# Changing a nanobody against a RelE/ParE family toxin

The target was a type II toxin-antitoxin system RelE/ParE family toxin from Alphaproteobacteria.

Target sequence: MRWEISRQASDDIDDIIRYTDTNLAADQTRDYVGGLFRSFDLLADNPEMGRVWAPERRCYIYRSHYVFYRIMTNYVVVSDIRNTRQALPEAWQTLR

Starting nanobody, numbered sequentially along the chain: EVQLVESGGGLVQAGGSLRLSCVASGIEFLTKWMAWYRQPPGNERDWVATIIRGFTFYADSVKGRFTVSRDNAKNTLYLQMNSLEPEDTATYYCWDYYLRIWGQGTLVTVSS

Structure prediction before any mutation:
């Protein structure tokens, strides 16, 4: 497997689908979440493209979400996904 | 024991079509997250398509040619593959994100 998603990231994606399905048209949900899954392929092809956020924790920005991941020997693990409007990202950026 | 069993693979000419099935046994159909992955000979498993709650998502390499669907009454996940190309040759696996289990795979060979 070239990438995998953690249980936490699976829950985060499920939350995104519920939010977008309630607040957007179905086509917009498909476009947004489809692009998110395709970004996992992109990260697997280019593991170092995300910023170093902390030891073994990189951050790739996809539209309105931070995609946190780590690089394994032959694949990447998406660990969690956070909305960019949350106040915590600035504090985390200092943990390079 | 809970198992996923893929079927429907075979040899097909480029431009042809196949429909793969993945049947869940030992449990009622898993309702949230199912996916298809494929492993080309000598390569890693690559993501193909995901179905979540009735939303479907596709890798760029198969978008417009493949369709994932499911039939809850038959406890079955499907992958309709059209306009097959030699690069689609792989063992195809279904995956349950919630239980984190694989099927045994079904081989698809696309001749040039």
């Amino acid at each position: 497997m070239r990438w995998e998603i953690s249980r936490q990231a699976s829950d985060d994606i499920d939350d995104i689908i519920r939010y977008t399905d309630t607040n957007l048209a179905a086509d917009q949900t498909r476009d947004y979440v489809g692009g998110l899954f395709r970004s996992f392929d992109l990260l697997a092809d280019n593991p170092e493209m995300g910023r170093v956020w902390a030891p073994e924790r990189r951050c790739y920005i996809y539209r309105s979400h931070y995609v946190f991941y780590r690089i394994m020997t032959n694949y990447v693990v998406v660990s969690d996904i956070r909305n960019t409007r949350q106040a915590l990202p600035e504090a985390w950026q200092t943990l390079r | 024991e809970v198992q996923l069993v893929e079927s429907g693979g075979g040899l097909v000419q480029a431009g042809g079509s196949l429909r793969l099935s993945c049947v869940a046994s030992g449990i009622e159909f898993l309702t949230k997250w199912m996916a298809w992955y494929r492993q080309p000979p000598g390569n890693e498993r690559d993501w193909v398509a995901t179905i979540i709650r009735g939303f479907t998502f596709y890798a760029d390499s198969v978008k417009g040619r493949f369709t994932v669907s499911r039939d809850n009454a038959k406890n079955t996940l499907y992958l309709q593959m059209n306009s097959l190309e030699p690069e689609d040759t792989a063992t195809y696996y279904c995956w349950d994100y919630y239980l984190r289990i694989w099927g045994q795979g079904t081989l698809v060979t696309v001749s040039s």

Every structure and outcome here came from computational prediction, and none was tested in the laboratory.

## T to K at position 56

We began in the nanobody's CDR2, with T to K at position 56. The threonine only grazed the target's R30. Predicted affinity fell sharply, and the variant had no reliable pose. A positive charge near that arginine may have been unwelcome, though so slight a contact explained little.

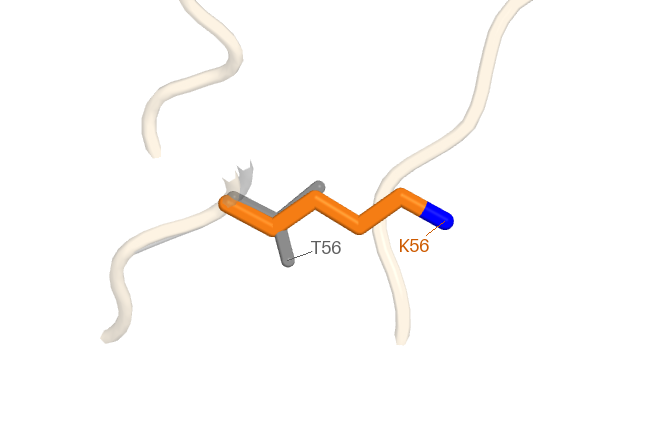
T to K at position 56, overlaid on the parent's pose, with the old side chain gray, the new one orange and no target residue (blue in these close-ups) near enough to draw. Each close-up shows one of several predicted models, with close polar atoms joined by dashes; the text follows the consensus of the predictions, so the two can differ.

## R to M at position 100

Next came R to M at position 100, in CDR3, where the arginine formed a hydrogen bond to the backbone of the target's I5. The result was a large fall in predicted affinity, with no dependable placement on the target. Methionine is long and flexible, but its side chain cannot donate that bond, which probably mattered.

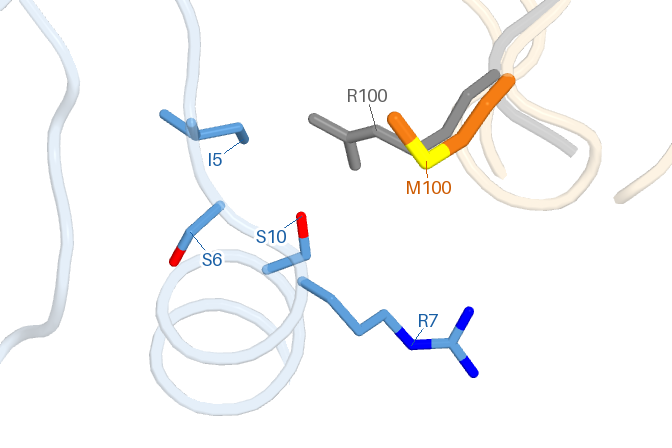
R to M at position 100, overlaid on the parent's pose, beside target residues I5, S6, R7 and S10.

## R to T at position 100

The same arginine, with its bond to the target's backbone, was changed from R to T at position 100. Again predicted affinity dropped steeply, and the pose was uncertain. Threonine can donate a hydrogen bond, but it was presumably too short to reach.

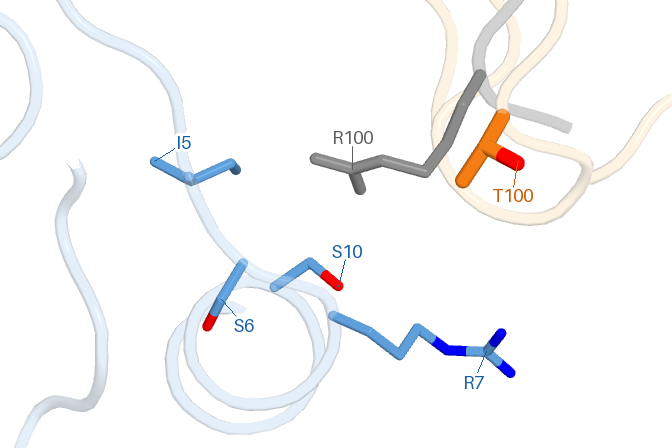
R to T at position 100, with target residues I5, S6, R7 and S10.

## Y to K at position 98

Nearby in CDR3, Y to K at position 98 replaced a tyrosine that just brushed the target's R7. Predicted affinity rose, and this variant became the parent. The lysine formed salt bridges with the target's D11 and D14. Those aspartates lie about a turn apart on one helix, making an acidic patch that likely suited a flexible, positive side chain.

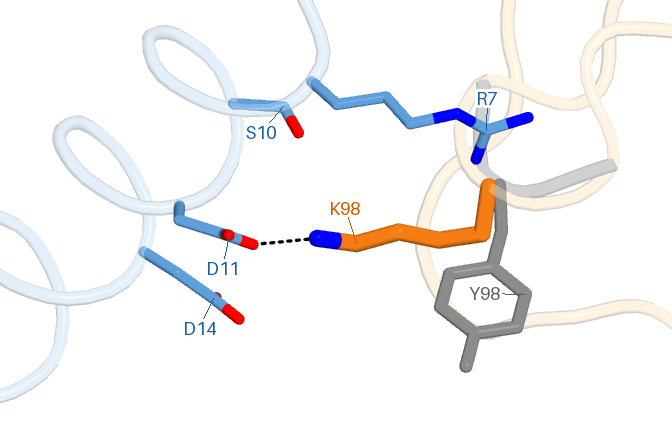
Y to K at position 98, with target residues R7, S10, D11 and D14.

## W to F at position 33

In CDR1 we had W to F at position 33. The tryptophan lay against the target's S10, I13 and D14, and hydrogen-bonded to D14. Predicted affinity held about level, so the parent stayed.

Phenylalanine kept S10 and I13, gave up D14 and reached the target's F37. Elsewhere, the nanobody's F57 picked up I17 while its W47 lost R38. The gains and losses may have cancelled.

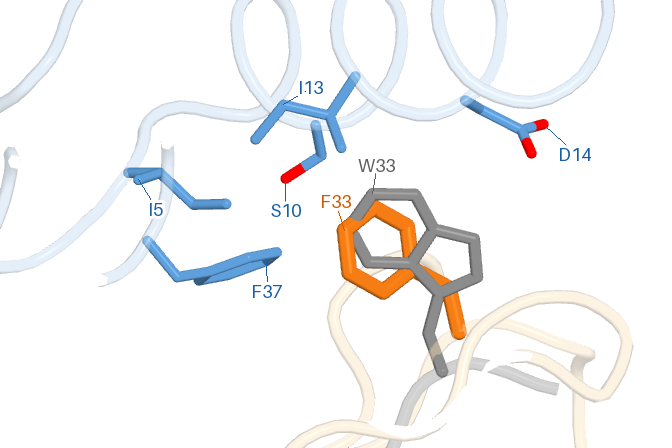
W to F at position 33, with target residues I5, S10, I13, D14 and F37.

## W to Y at position 33 and K to Y at position 98

This variant combined W to Y at position 33 with K to Y at position 98. The tryptophan touched the target's S10, I13 and D14, and the lysine paired with D11 and D14. Predicted affinity fell a long way, and no convincing pose emerged. Undoing the helpful lysine probably contributed, but the share due to Y33 could not be separated.

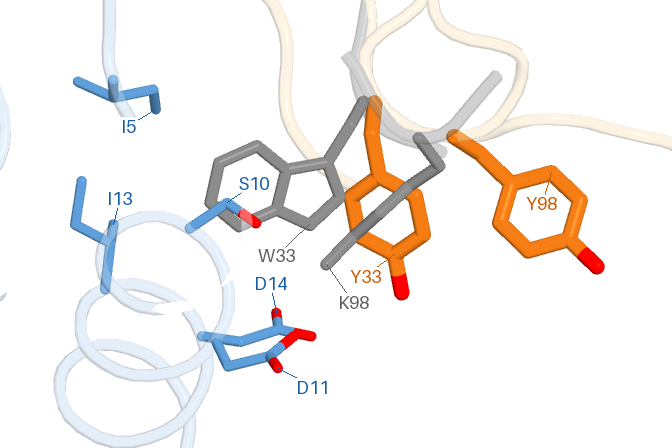
W to Y at position 33 and K to Y at position 98, overlaid on the parent's pose, near target residues I5, S10, D11, I13 and D14.

## F to D at position 29 and I to W at position 52

Another pair joined F to D at position 29, in CDR1, with I to W at position 52, in CDR2. The phenylalanine had no steady target contact, while the isoleucine rested on the target's I17 and F37. Together they raised predicted affinity, and both were carried forward.

D29 also made no steady contact. W52 packed against the target's D14 and I17 and hydrogen-bonded to D14, a natural fit for a broad ring with an NH group. The nanobody's F57 gained I17, and its K98 lost the salt bridge to D11. The contacts pointed toward W52, but neither change had been made alone.

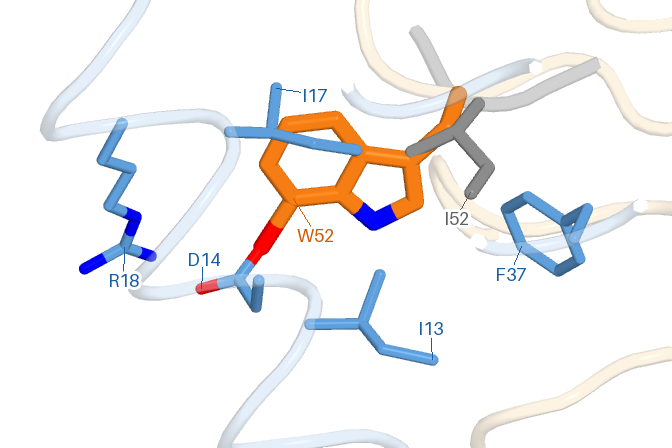
I to W at position 52, with target residues I13, D14, I17, R18 and F37.

## W to L at position 52

Then came W to L at position 52, replacing the ring that touched the target's D14 and I17. Predicted affinity fell. Leucine kept only I17. The nanobody's R100 gained a hydrogen bond to S10, but W33 lost packing on D14, and Y58 and D60 lost contacts with R38. With position 29 unchanged, this suggested that tryptophan's breadth and its bond to D14 were useful in themselves.

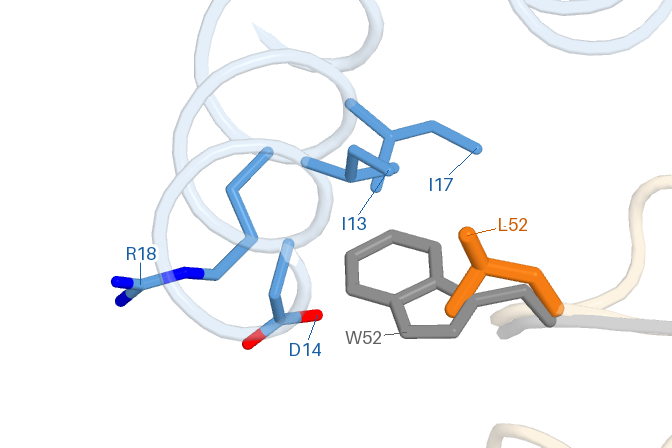
W to L at position 52, with target residues I13, D14, I17 and R18.

## W to V at position 33

With W to V at position 33, a small, branched side chain replaced the ring lying on the target's S10, I13 and D14. Predicted affinity was far lower, and the nanobody could not be placed with confidence. Valine offers neither an aromatic face nor a polar tip, and may have had nothing to make up for the lost contacts.

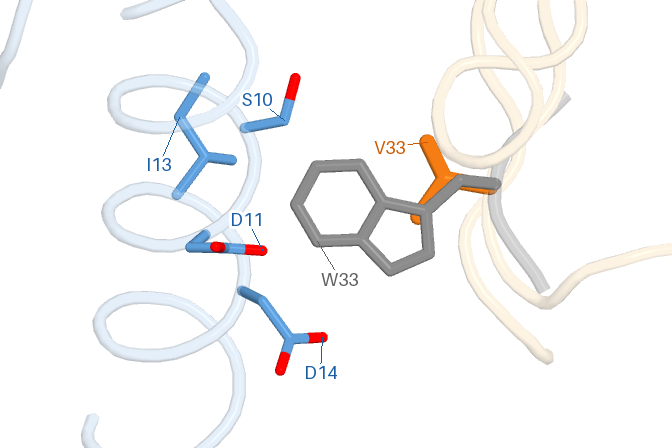
W to V at position 33, overlaid on the parent's pose, beside target residues S10, D11, I13 and D14.

## R to G at position 100

R to G at position 100 removed that side chain altogether. In this parent, the arginine bonded to the target's I5 backbone and leaned on R7, despite their like charges. There was a steep fall in predicted affinity, again without a trustworthy pose. Any relief from repulsion was apparently outweighed by the lost bond and packing.

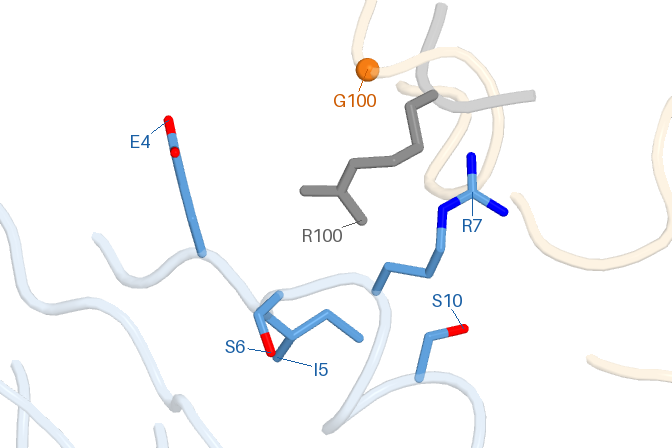
R to G at position 100, with target residues E4, I5, S6, R7 and S10.

## T to Y at position 50

Back in CDR2, T to Y at position 50 enlarged a residue that sat against the target's F37. Predicted affinity fell heavily, and the pose was left unresolved. Aromatic rings often pack well together, but a spot that threonine already reached probably had no room for tyrosine.

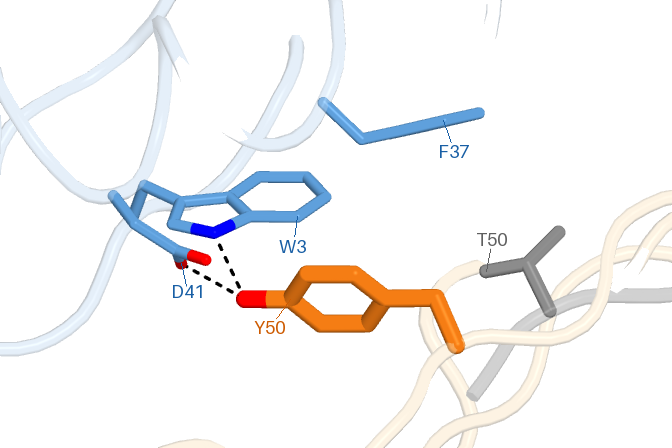
T to Y at position 50, with target residues W3, F37 and D41.

## W to V at position 52 and R to Q at position 100

Here W to V at position 52 came with R to Q at position 100. The tryptophan contacted the target's D14 and I17, and the arginine contacted I5 and R7. The pair lowered predicted affinity greatly.

Valine held only I17, and glutamine scarcely reached I5 and R7, so both hydrogen bonds were gone. The nanobody's K98 gained bonds to S10 and D11, while W47 and Y58 lost contacts with R38. Either change could have hurt, given the earlier variants at these positions.

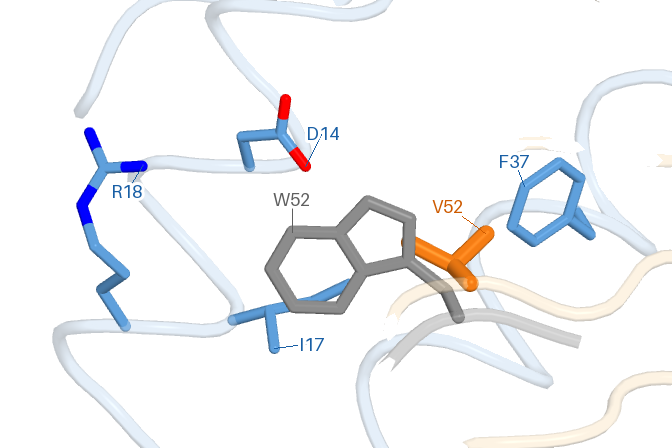
W to V at position 52, with target residues D14, I17, R18 and F37.

## Y to F at position 97

In CDR3, Y to F at position 97 took the hydroxyl off a ring resting on the target's I5. Predicted affinity hardly moved, and the parent kept its tyrosine. Phenylalanine made the same contact, suggesting that the hydroxyl contributed little.

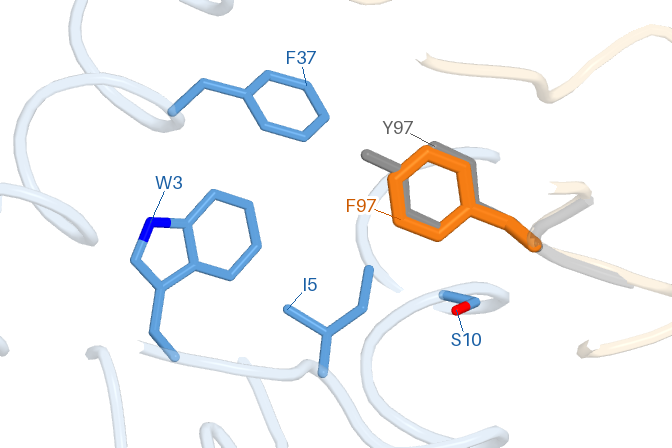
Y to F at position 97, with target residues W3, I5, S10 and F37.

## R to S at position 53

R to S at position 53 changed a CDR2 arginine that formed a salt bridge with the target's D14 and sat close to its R18. Predicted affinity was essentially unchanged, and the arginine stayed. Serine made only glancing contact with D14. Losing an attraction and a repulsion together may have evened out.

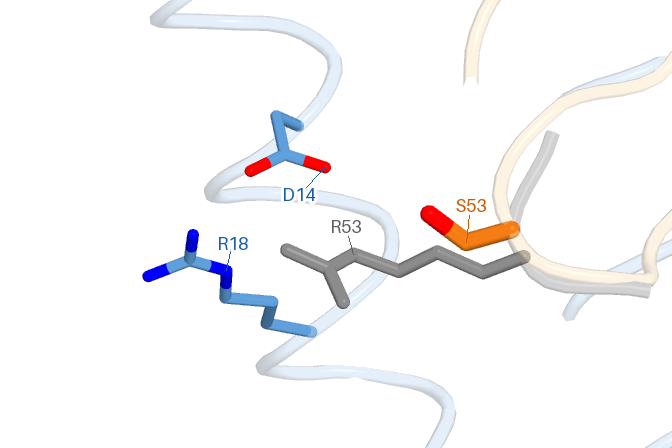
R to S at position 53, with target residues D14 and R18.

## W to Q at position 33

We returned to CDR1 for W to Q at position 33, where the tryptophan still packed on the target's S10, I13 and D14 and bonded to D14. Predicted affinity rose, making this the new parent.

Glutamine itself only skimmed D14, and the nanobody's R53 gained packing on I17. That hardly explained the rise. A slimmer residue may have made room for the nanobody's W52, but valine had fared badly in the same parent, so glutamine's flexibility or polarity presumably mattered too.

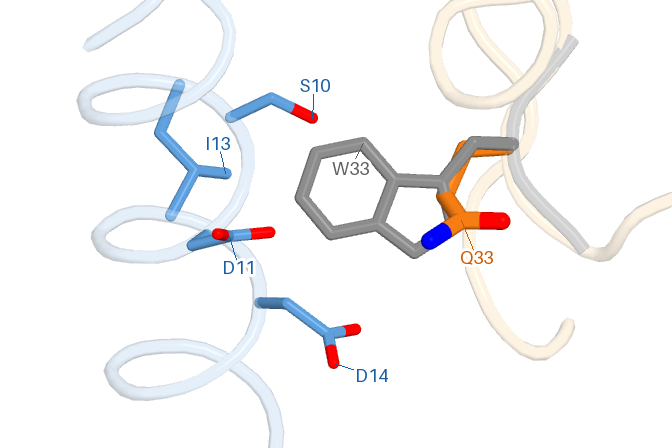
W to Q at position 33, with target residues S10, D11, I13 and D14.

## F to H at position 57

In CDR2, F to H at position 57 altered a ring nestled among the target's I17, R30, V33, G34 and F37. Predicted affinity dropped sharply. The nanobody took a different pose, with histidine against the target's R2 and W3 and hydrogen-bonded to D41. A smaller, polar ring probably suited the original, largely hydrophobic patch poorly.

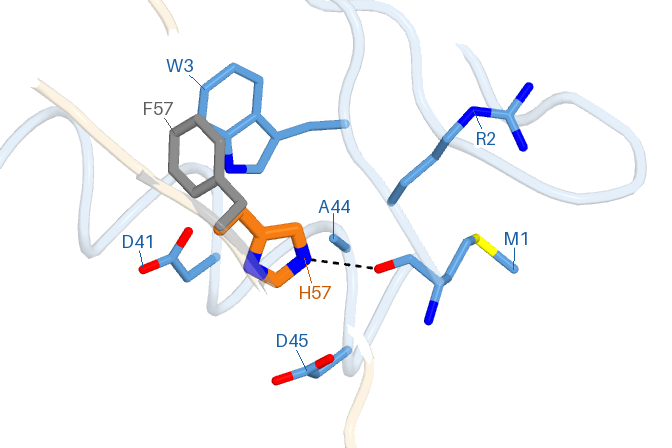
F to H at position 57, with the parent laid onto the new pose, near target residues M1, R2, W3, D41, A44 and D45.

## F to L at position 57

F to L at position 57 put an aliphatic side chain on that patch, where the ring spanned the target's I17 to F37. This too brought a large fall in predicted affinity. Leucine kept R30, V33, G34 and F37 but missed I17, and the nanobody's R53 lost packing on I17 and R18. Being hydrophobic was seemingly not enough without the ring's reach and flat shape.

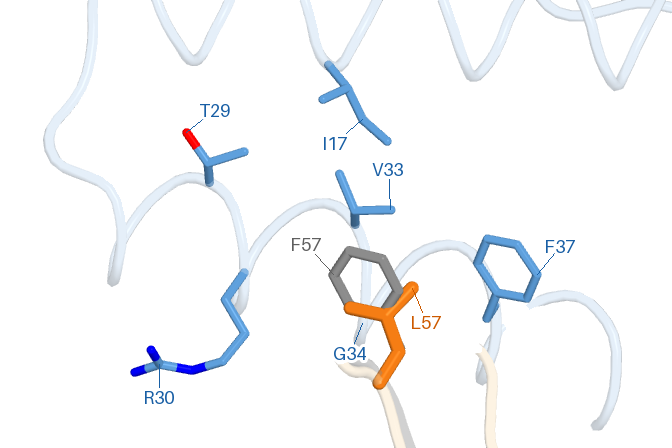
F to L at position 57, with target residues I17, T29, R30, V33, G34 and F37.

## F to L at position 55

Nearby, F to L at position 55 replaced a ring touching the target's I17, D21, A26, T29 and R30. Predicted affinity went down. Leucine retained only T29, so the larger ring was likely needed to bridge these helical surfaces.

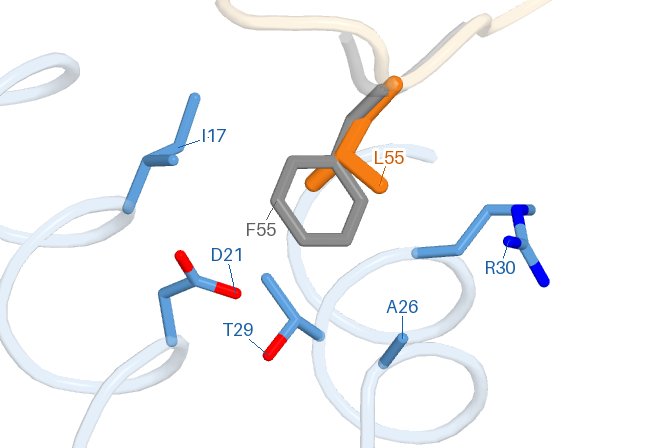
F to L at position 55, with target residues I17, D21, A26, T29 and R30.

## F to V at position 57 and Y to Q at position 58

This variant paired F to V at position 57 with Y to Q at position 58. The phenylalanine covered the target's I17, R30, V33, G34 and F37, and the tyrosine had a backbone hydrogen bond to R38. Predicted affinity fell far below the parent's.

Q58 preserved that bond, whereas V57 lost I17 and R30. Valine was the likelier cause, in line with the other changes at 57, although the two were not separated.

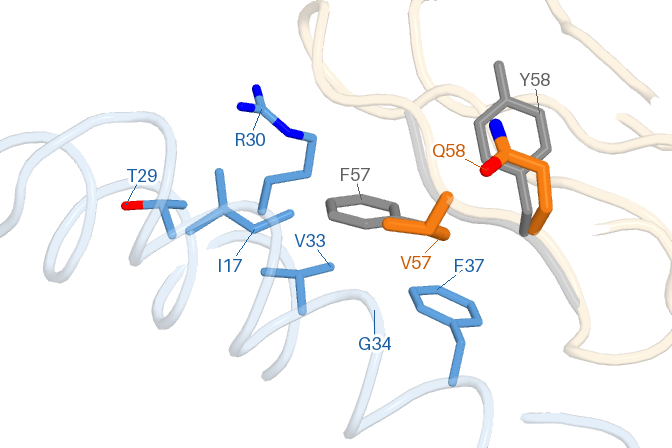
F to V at position 57 and Y to Q at position 58, with target residues I17, T29, R30, V33, G34 and F37.

## The best design and what the target favored

The best design carried F to D at position 29, W to Q at position 33, I to W at position 52 and Y to K at position 98. Its predicted affinity was far above the start's, and its interface was modelled with confidence.

Final sequence: EVQLVESGGGLVQAGGSLRLSCVASGIEDLTKQMAWYRQPPGNERDWVATIWRGFTFYADSVKGRFTVSRDNAKNTLYLQMNSLEPEDTATYYCWDYKLRIWGQGTLVTVSS

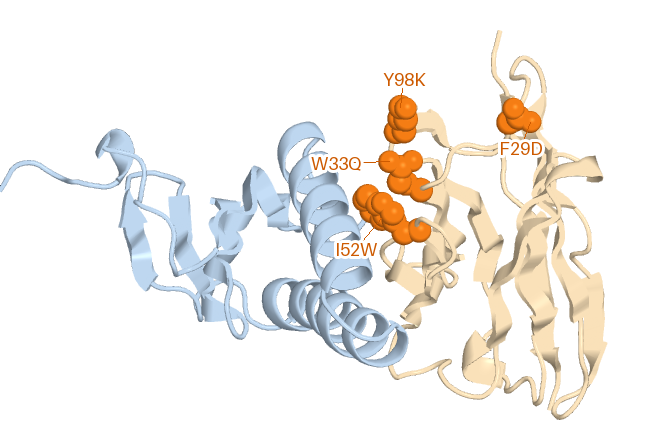
The whole final complex, with the target pale blue, the nanobody pale orange and the side chains that differ from the start as orange spheres.

The predictions favored large aromatic residues in CDR2 against the target's helices. The nanobody's F55 and F57 covered the surface around I17 and R30. Its W52 bonded to D14 and, in the final design, spread onto I5, S10 and I13, which W33 had touched at the start. Beside that tryptophan, glutamine was preferred at position 33.

In CDR3, the predictions favored arginine at 100, reaching the target's I5 backbone, and lysine at 98, although the lysine ended with a backbone hydrogen bond to R7 in place of its salt bridges. Position 97 accepted either ring tried, and 53 tolerated serine. The framework, never varied, supplied further contacts: Y37 and W102 on the target's M1, D46 paired with R2, W47 on W3, F37 and R38, and D60 paired with R38.

The changes to avoid, by these predictions, were smaller side chains at 52, 55 and 57, a polar ring at 57, a bulky one at 50, valine at 33, lysine at 56 and the loss of arginine at 100.